Target: a 25-like lysozyme family protein from Francisella philomiragia, possibly one domain of it.

Target sequence: MAYDRETGKQINDYIANIKQQITEILQTPKTTRLKNRKYGCELYKLIDKPINEQLKREVVRIVYEAIVEQLSQVKVLQVLVEVEFGKLVIHIEFEVNNQIDNTDVAIGNIYG

Starting minibinder: GSKSSFRITFDEKDREKFKKILKKYDEVMDKADEGDLDEEEYEEAKKEFNFLMDEAEKESKKQQ

The two are predicted to dock like this:
Amino acid sequence: MAYDRETGKQINDYIANIKQQITEILQTPKTTRLKNRKYGCELYKLIDKPINEQLKREVVRIVYEAIVEQLSQVKVLQVLVEVEFGKLVIHIEFEVNNQIDNTDVAIGNIYG
Amino acid sequence: GSKSSFRITFDEKDREKFKKILKKYDEVMDKADEGDLDEEEYEEAKKEFNFLMDEAEKESKKQQ
């Protein structure tokens, strides 16, 4: 039996895959209306809205729901929304398999 | 231009509460889009959501 350095690599690859899935979900507008296969999120609905406290709260709602609905293995621990000059950057701290990690998602170019 | 930020931290004890409140709010928003808005239900769901966000925002400001 080979030494299982692959177990450590497999866990790291899994977490990297989770980060990629979070990024793709948040950067993909929902285009499918099937209840069982809602991929993406509704952040695109906020692009032309005034930047205020309510907008940031809506971003958190949309981000949280998209992640927990589509990645049931992921616990969202913290969401930080940063808005500057029409750019939206979302920092997500999450836990999967008792490991905590972070990822950043930028939205300003999502529809360009 | 200005820069602004908003941080929410989810404690384990609040996770199910937040999930319920967001789901309720999302369902009410769907009803409103379809023209079946119950204004009392909408105001209640929005008030609960905003209260949760107020609590979370106060906690974030203590950290900053």
């Amino acid at each position: 039996m080979a030494y299982d350095r692959e177990t450590g690599k497999q866990i790291n690859d899994y977490i990297a895959n989770i980060k990629q899935q979070i990024t793709e979900i948040l950067q993909t507008p929902k285009t499918t209306r099937l209840k069982n296969r809602k991929y993406g999120c509704e952040l695109y609905k906020l692009i032309d809205k005034p930047i205020n406290e309510q907008l940031k709260r809506e971003v958190v709602r949309i981000v949280y729901e998209a992640i927990v609905e589509q990645l049931s293995q992921v616990k969202v621990l913290q969401v930080l929304v940063e808005v500057e000059f029409g750019k939206l950057v979302i920092h997500i701290e999450f836990e999967v398999n008792n490991q905590i990690d972070n990822t950043d998602v930028a939205i300003g170019n999502i529809y360009g | 231009g200005s820069k602004s930020s908003f941080r929410i931290t989810f404690d384990e004890k609040d996770r199910e509460k937040f999930k319920k409140i967001l789901k309720k709010y999302d369902e009410v928003m769907d009803k409103a889009d379809e023209g079946d808005l119950d204004e009392e239900e909408y105001e209640e769901a929005k008030k609960e959501f905003n209260f949760l966000m107020d609590e979370a925002e106060k906690e974030s400001k203590k950290q900053q």

Every structure and outcome here is computed, not measured: a model generates each interface, and its predicted binding is scored from there.

## Candidate 1: K3L/I8T/E12R/R15M

The starting design is the first reference. In it, binder K3 lies in the N-terminal loop against target E84, and I8, in the first strand, packs on target V60 and pairs through its backbone with target V79. E12, in the loop after the strand, forms a salt bridge with target K75. R15, at the start of helix 1, rests on K75 despite the shared positive charge and hydrogen-bonds to the backbone of target V76. This candidate replaces all four.

The modelled interface deteriorates sharply, and the reference stays. No trustworthy pose emerges, so no new contacts can be read. One likely contributor is E12R, which sets a positive charge against positive K75.

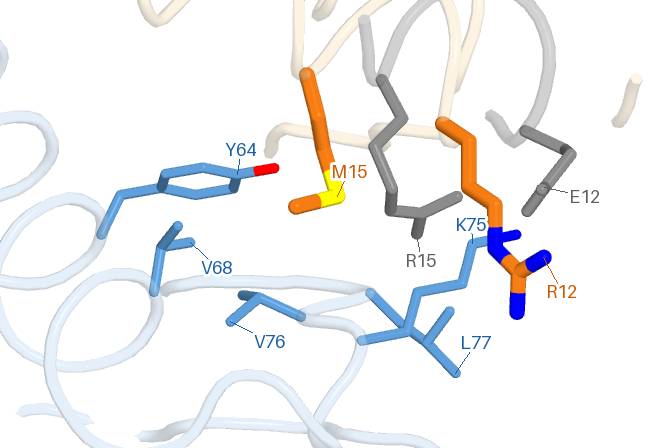
Close-up of R15M and E12R, with the old side chains in gray, the new ones in orange and target residues Y64, V68, K75, V76 and L77 in blue. Throughout, dashed lines are the polar contacts of just the one model drawn; some don't hold up in repeat predictions, and the text doesn't count them.

## Candidate 2: R7L/I8L/F18E/N50S

R7, in the first strand, hydrogen-bonds to target Q78 and packs on Q78 and L80; its neighbor I8 covers target V60. F18, in helix 1, packs on target Y64, and N50, in helix 2, hydrogen-bonds to target R57.

With these four replacements the modelled interface again deteriorates by a wide margin. The reference is unchanged, and the new side chains have no reliable placement. F18E may weigh heavily, since it puts a negative charge where an aromatic ring met Y64, but the four effects are not separated.

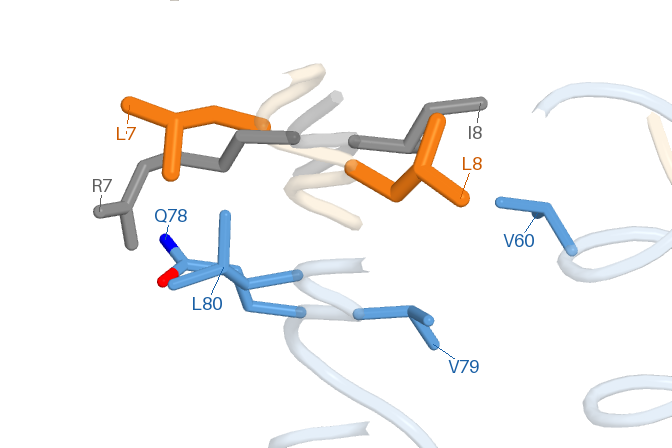
Close-up of I8L and R7L, laid onto the earlier design's pose, near target residues V60, Q78, V79 and L80.

## Candidate 3: F6D/E57M

F6, in the first strand, packs on target K56, R57 and V60, while its backbone pairs with target V81. E57, near the end of helix 2, forms a salt bridge with target R57, though it also sits close to the like-charged target E53.

The modelled interface deteriorates greatly, and the reference remains in place. The prediction does not commit to a binding arrangement. A plausible reading is that aspartate suits nonpolar V60 poorly, while methionine cannot replace the charge pairing with R57.

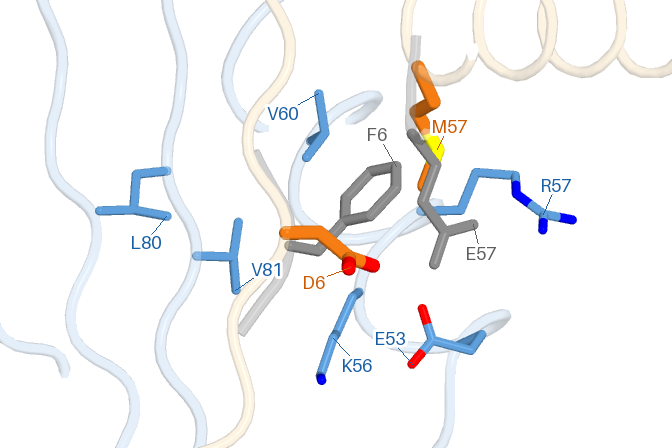
Close-up of F6D and E57M near target residues E53, K56, R57, V60, L80 and V81.

## Candidate 4: R7Y/F49Y/M53K

The strand residue R7 is replaced again, this time by tyrosine, giving up an arginine that bonds to target Q78 and packs on Q78 and L80. In helix 2, F49 packs on target R57 and R61, and M53 packs on R57; they become tyrosine and lysine.

A large deterioration follows in the modelled interface, so the reference carries on. The new contacts cannot be trusted. M53K is a reasonable suspect, because it brings a positive charge toward positive R57.

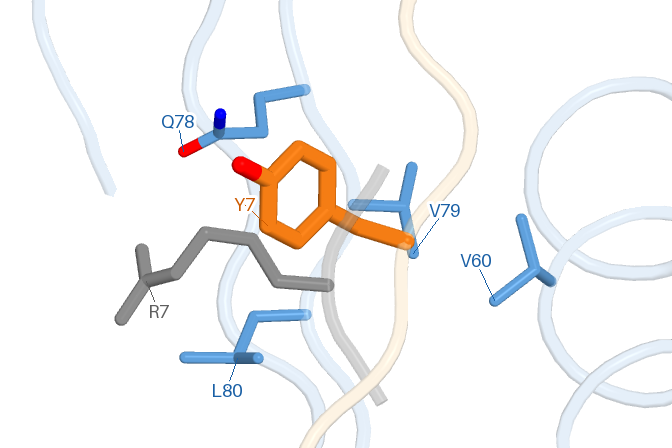
Close-up of R7Y near target residues V60, Q78, V79 and L80.

## Candidate 5: S4H/D26N

S4, in the N-terminal loop, hydrogen-bonds to target K56, and its backbone pairs with target V83. D26, in helix 1, forms a salt bridge with target R61 while lying near two acidic target residues, E42 and E65.

The modelled interface deteriorates plainly, and the reference is kept. H4 retains the backbone pairing with V83 but exchanges the K56 bond for packing on target I51. N26 packs on target E65 and no longer has a salt bridge with R61. Elsewhere, binder E57 loses its salt bridge with target R57, while N50 gains packing there. The lost charge pairing probably matters, though the share of each replacement is unknown.

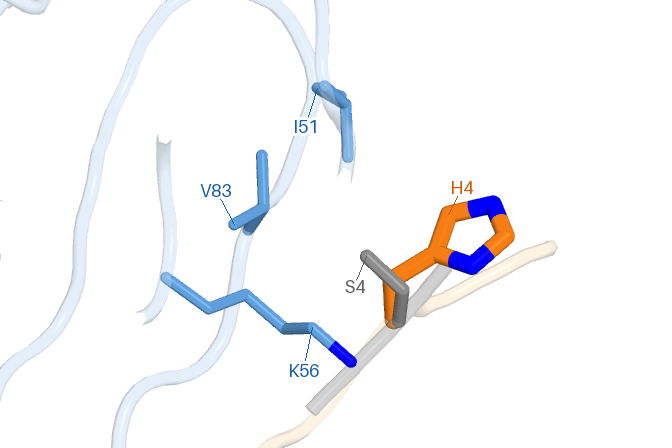
Close-up of S4H near target residues I51, K56 and V83.

## Candidate 6: K3V/S5I/N50S

Two replacements fall near the binder's N-terminus, where K3 packs on target E84 and S5, at the start of the strand, packs on target E82. The third is at N50 in helix 2, which hydrogen-bonds to target R57.

The result is a plain deterioration of the modelled interface, and the reference holds. V3 now lies against both E82 and E84, I5 shifts to target L80, and the shorter S50 has only slight contact with R57. Nonpolar valine beside two acidic residues is probably a poor match, and serine gives up the bond asparagine had.

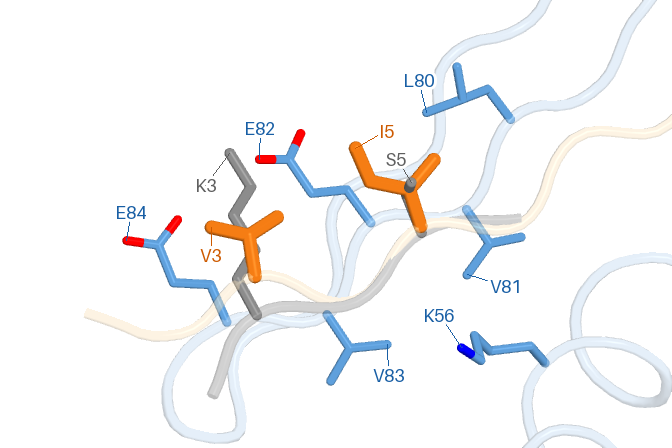
Close-up of S5I and K3V near target residues K56, L80, V81, E82, V83 and E84.

## Candidate 7: F6L/K19M/D26Y/N50K

F6 covers target K56, R57 and V60 from the first strand. In helix 1, K19 has only marginal contact with target Y64, and D26 holds its salt bridge with target R61. N50, in helix 2, bonds to target R57. All four are replaced.

The modelled interface deteriorates severely, leaving the reference as it was and the new contacts unresolved. The charge changes offer a likely reason: D26Y removes the negative partner of R61, and N50K adds a positive charge near R57. F6L cannot be judged from this mixture.

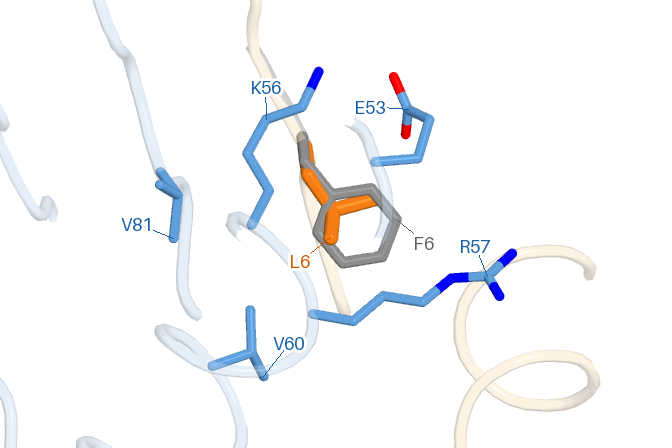
Close-up of F6L near target residues E53, K56, R57, V60 and V81.

## Candidate 8: R7Y/F18N

R7Y returns with a different companion. The arginine's contacts are its hydrogen bond to target Q78 and its packing on Q78 and L80; F18 packs on target Y64.

The modelled interface is essentially unchanged, and the reference is retained. Y7 still packs on Q78 and L80 but loses the bond, and N18 still packs on Y64. Among the neighbors, F10 gains contact with target V60, E12 with K75 and K19 with V68, while R15 loses both its packing on K75 and its bond to the V76 backbone. The packing that survives at both sites probably helps explain the small effect.

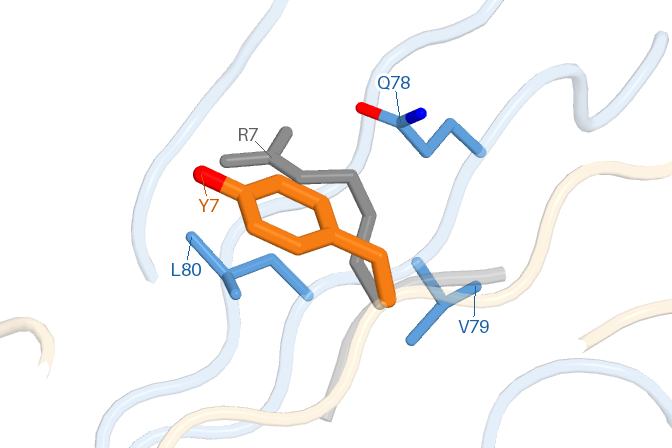
Close-up of R7Y near target residues Q78, V79 and L80.

## Candidate 9: F6Y/F49Y

Both replacements add a hydroxyl to a phenylalanine. F6 packs on target K56, R57 and V60 from the strand; F49 packs on target R57 and R61 from helix 2.

The modelled interface deteriorates plainly, and the reference stands. Yet every earlier contact of the two residues persists, and there are new ones: Y6 hydrogen-bonds to R57, and Y49 bonds to the R57 backbone. The contacts do not explain the drop.

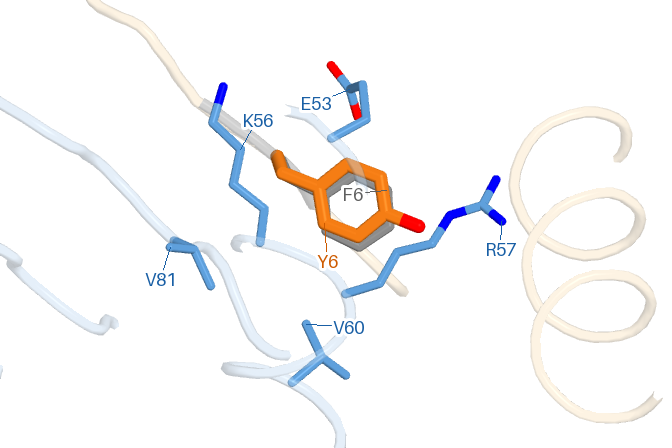
Close-up of F6Y near target residues E53, K56, R57, V60 and V81.

## Candidate 10: F10I/E12G/L22G

F10, at the end of the first strand, packs on target Y64, V76, L77, Q78 and V79, and its backbone pairs with L77. E12 forms the salt bridge with target K75. L22, in helix 1, packs on target R61, Y64 and E65.

The modelled interface deteriorates heavily, and the reference persists. No dependable pose is available. The two glycines probably contribute by removing whole side chains, one charged and one nonpolar; F10I also sacrifices an aromatic ring.

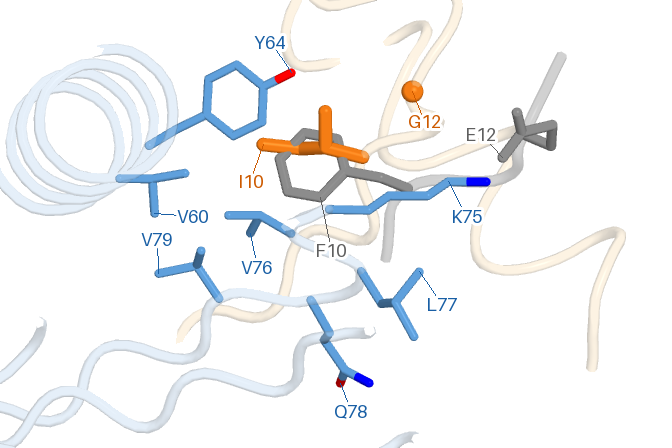
Close-up of F10I and E12G near target residues V60, Y64, K75, V76, L77, Q78 and V79.

## Candidate 11: R15L/F18V/L22F

All three replacements lie in helix 1. R15 packs on target K75 and bonds to the V76 backbone, F18 packs on target Y64, and L22 packs on target R61, Y64 and E65.

There is no meaningful change in the modelled interface, so the reference stays put. L15 still packs on K75, and its own backbone now bonds to Y64. V18 and F22 keep the contacts of the residues they replace, while binder E12 comes close to the like-charged target E95. This part of the helix seems to accept nonpolar side chains of different sizes.

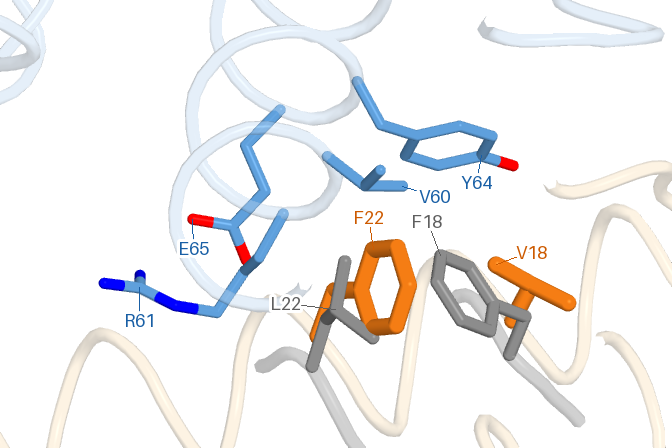
Close-up of L22F and F18V near target residues V60, R61, Y64 and E65.

## Candidate 12: F6Y/K23H/D54G

F6Y appears again, removing the phenylalanine that packs on target K56, R57 and V60. K23, in helix 1, contacts target E65 through its backbone. D54, in helix 2, forms a salt bridge with target R57.

The modelled interface deteriorates strongly, and the reference is not replaced. The new residues cannot be placed with confidence. Losing the negative charge of D54 opposite R57 is a likely part of the cause.

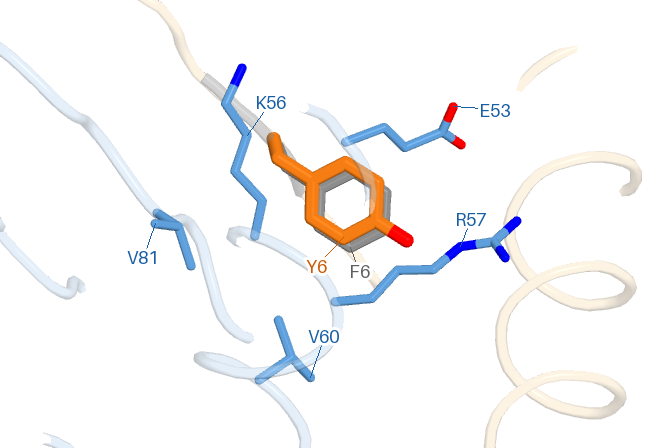
Close-up of F6Y near target residues E53, K56, R57, V60 and V81.

## Candidate 13: S4N/S5R/F6L

Three consecutive residues change. S4 bonds to target K56 and pairs by backbone with V83; S5 packs on target E82; F6 packs on target K56, R57 and V60 and pairs by backbone with V81.

The modelled interface improves plainly, and this candidate becomes the reference. N4 keeps its backbone pairing, and its side chain bonds to the V83 backbone. R5 packs on target L80 and E82 and forms a salt bridge with E82. L6 keeps K56, R57 and the V81 pairing but not V60. K3 trades its packing on E84 for a backbone bond to K56, and Y25 gains contact with target E58. Opposite charges at R5 and E82 offer a likely reason, but the replacements are not tested separately.

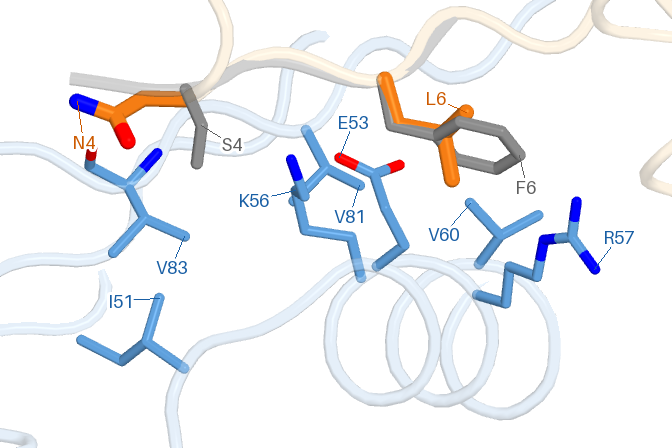
Close-up of F6L and S4N near target residues I51, E53, K56, R57, V60, V81 and V83.

## Candidate 14: F10Y/R15D/K23Q/D26E

In the new reference, F10 still packs on target Y64, V76, L77, Q78 and V79, and R15 lies against target K75. K23 makes a backbone bond to target E65, and D26 pairs with target R61 while close to acidic E42, E65 and E69.

The modelled interface deteriorates drastically, and the reference from candidate 13 remains. The pose is too uncertain to show new contacts. F10Y, which adds a polar group near V76, L77 and V79, may be involved, but nothing isolates it.

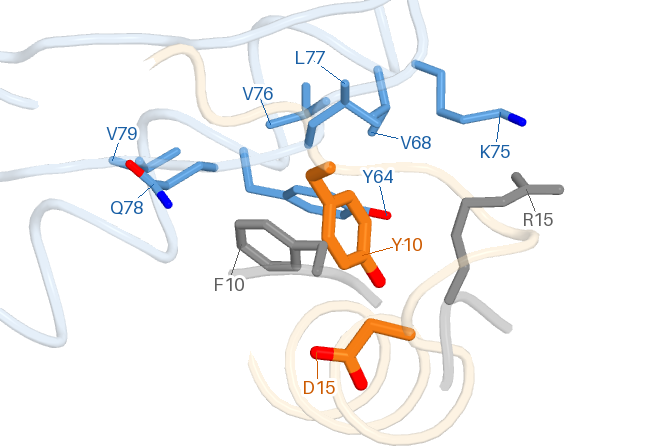
Close-up of F10Y and R15D, laid onto the earlier design's pose, near target residues Y64, V68, K75, V76, L77, Q78 and V79.

## Candidate 15: S2P/L22V

S2, in the N-terminal loop, has no lasting contact with the target. L22, in helix 1, packs on target R61, Y64 and E65.

The modelled interface shows a plain improvement, and this candidate becomes the reference. P2 still touches nothing steadily, and V22 packs on the same three residues as leucine did. Nearby, F18 gains packing on Y64 and K19 on V68; K23 loses its backbone bond to E65, and D26 is no longer close to E42. Easing that like-charge contact might help, but the contacts do not settle which replacement matters.

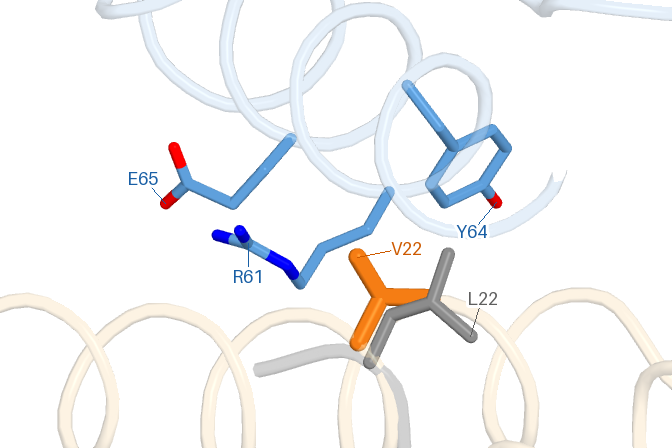
Close-up of L22V near target residues R61, Y64 and E65.

## Candidate 16: K19E/M29L

K19 now packs on target Y64 and V68. Further along helix 1, M29 packs on target R61.

The modelled interface holds level, and the reference from candidate 15 continues. E19 hydrogen-bonds to Y64 and packs on it but leaves V68; L29 makes only faint contact with target E58 and R61. R15 gains bonds to Y64 and to the V76 backbone, while V22 loses Y64 and D26 loses its packing on E65. Gains and losses may roughly offset one another.

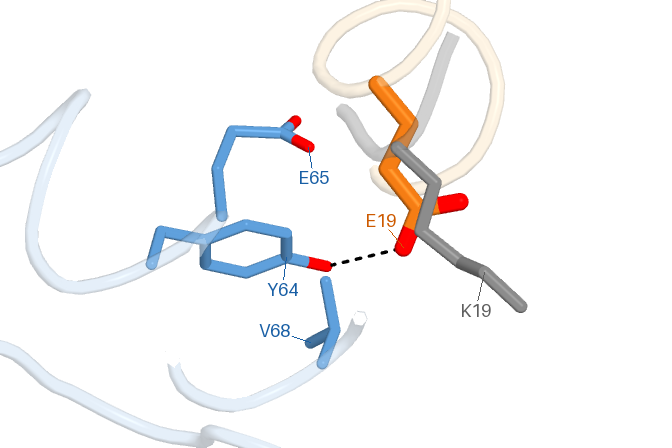
Close-up of K19E near target residues Y64, E65 and V68.

## Candidate 17: K3S/K19E/M29L/A56M

The previous pair returns with two additions. K3 bonds to target K56 through its backbone, and A56, in helix 2, has no steady contact. As before, K19 packs on target Y64 and V68, and M29 on R61.

The modelled interface improves plainly, and the candidate becomes the reference. S3 keeps the backbone bond, E19 again bonds to and packs on Y64, L29 scarcely meets R61, and M56 makes no steady contact. L6 and M53 gain packing on V60, and R15 bonds to the V76 backbone; F10 loses Q78, V22 loses Y64 and D26 loses its packing on E65. Since K19E/M29L alone changes little, the gain depends on adding K3S, A56M or both. The contacts do not show why.

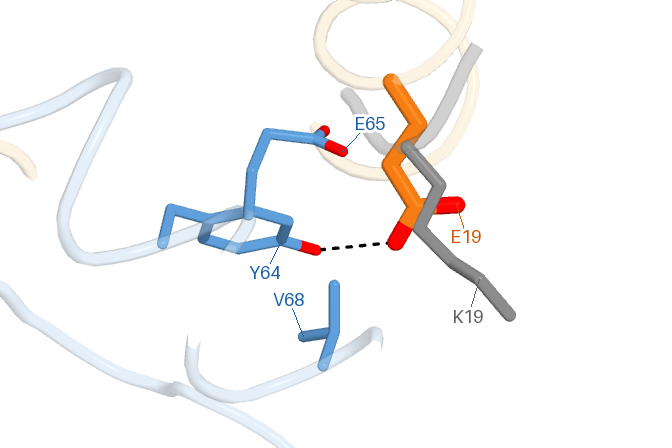
Close-up of K19E near target residues Y64, E65 and V68.

## The resulting design

Candidate 17 is the best overall, with a modelled interface far better than that of the starting design.

Final sequence: GPSNRLRITFDEKDREKFEKIVKKYDEVLDKADEGDLDEEEYEEAKKEFNFLMDEMEKESKKQQ

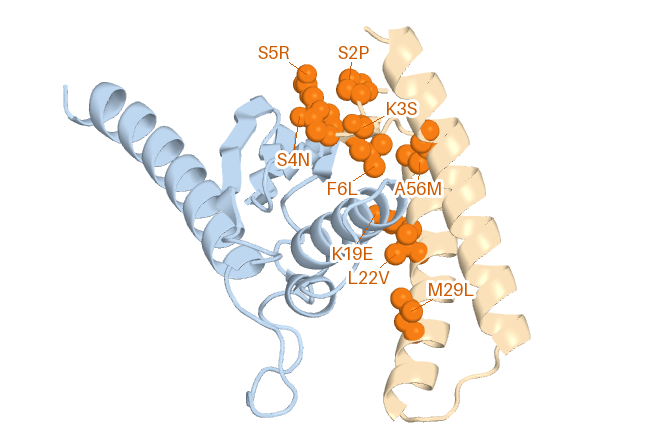
The whole final complex, with the target in pale blue, the binder in pale orange and the side chains that differ from the start shown as orange spheres.

## What this target wants from a binder

The predictions favor a binder strand that pairs with target residues 77–83, backed by two helices over R57, R61 and Y64. In the final design, N4, L6, I8 and F10 supply the backbone pairing.

Within that strand, position 6 favors a nonpolar side chain over K56, R57 and V60. Leucine is part of an improvement, though it also occurs in a failed combination; tyrosine and aspartate appear only in weaker candidates. F10 is best left alone, since isoleucine and tyrosine both accompany large losses, always with other replacements. I8 is also best kept, on similarly mixed evidence. Position 7 accepts arginine or, in one pairing, tyrosine. At position 5, arginine suits acidic E82 better than isoleucine appears to.

The target's positive residues call for negative partners: E12 for K75, D26 for R61, and D54 and E57 for R57. Every candidate that removes one of these charges deteriorates, although none tests the removal alone. Even D26E, which keeps the charge, falls within a failed group. Adding positive charge near R57, as M53K and N50K do, also looks unwise, and N50 itself seems worth keeping.

Helix 1 is more forgiving around Y64. Position 22 takes leucine, phenylalanine or valine, but glycine is a poor prospect. Position 18 tolerates asparagine or valine, while glutamate is doubtful. Position 19 can be lysine or glutamate. Position 15 can be arginine or leucine; methionine and aspartate occur only in failed combinations.

Contacts alone do not settle a choice: the F6Y/F49Y pair adds hydrogen bonds and still scores worse, while S2P and A56M belong to improved candidates without touching the target steadily. Such replacements deserve testing one at a time.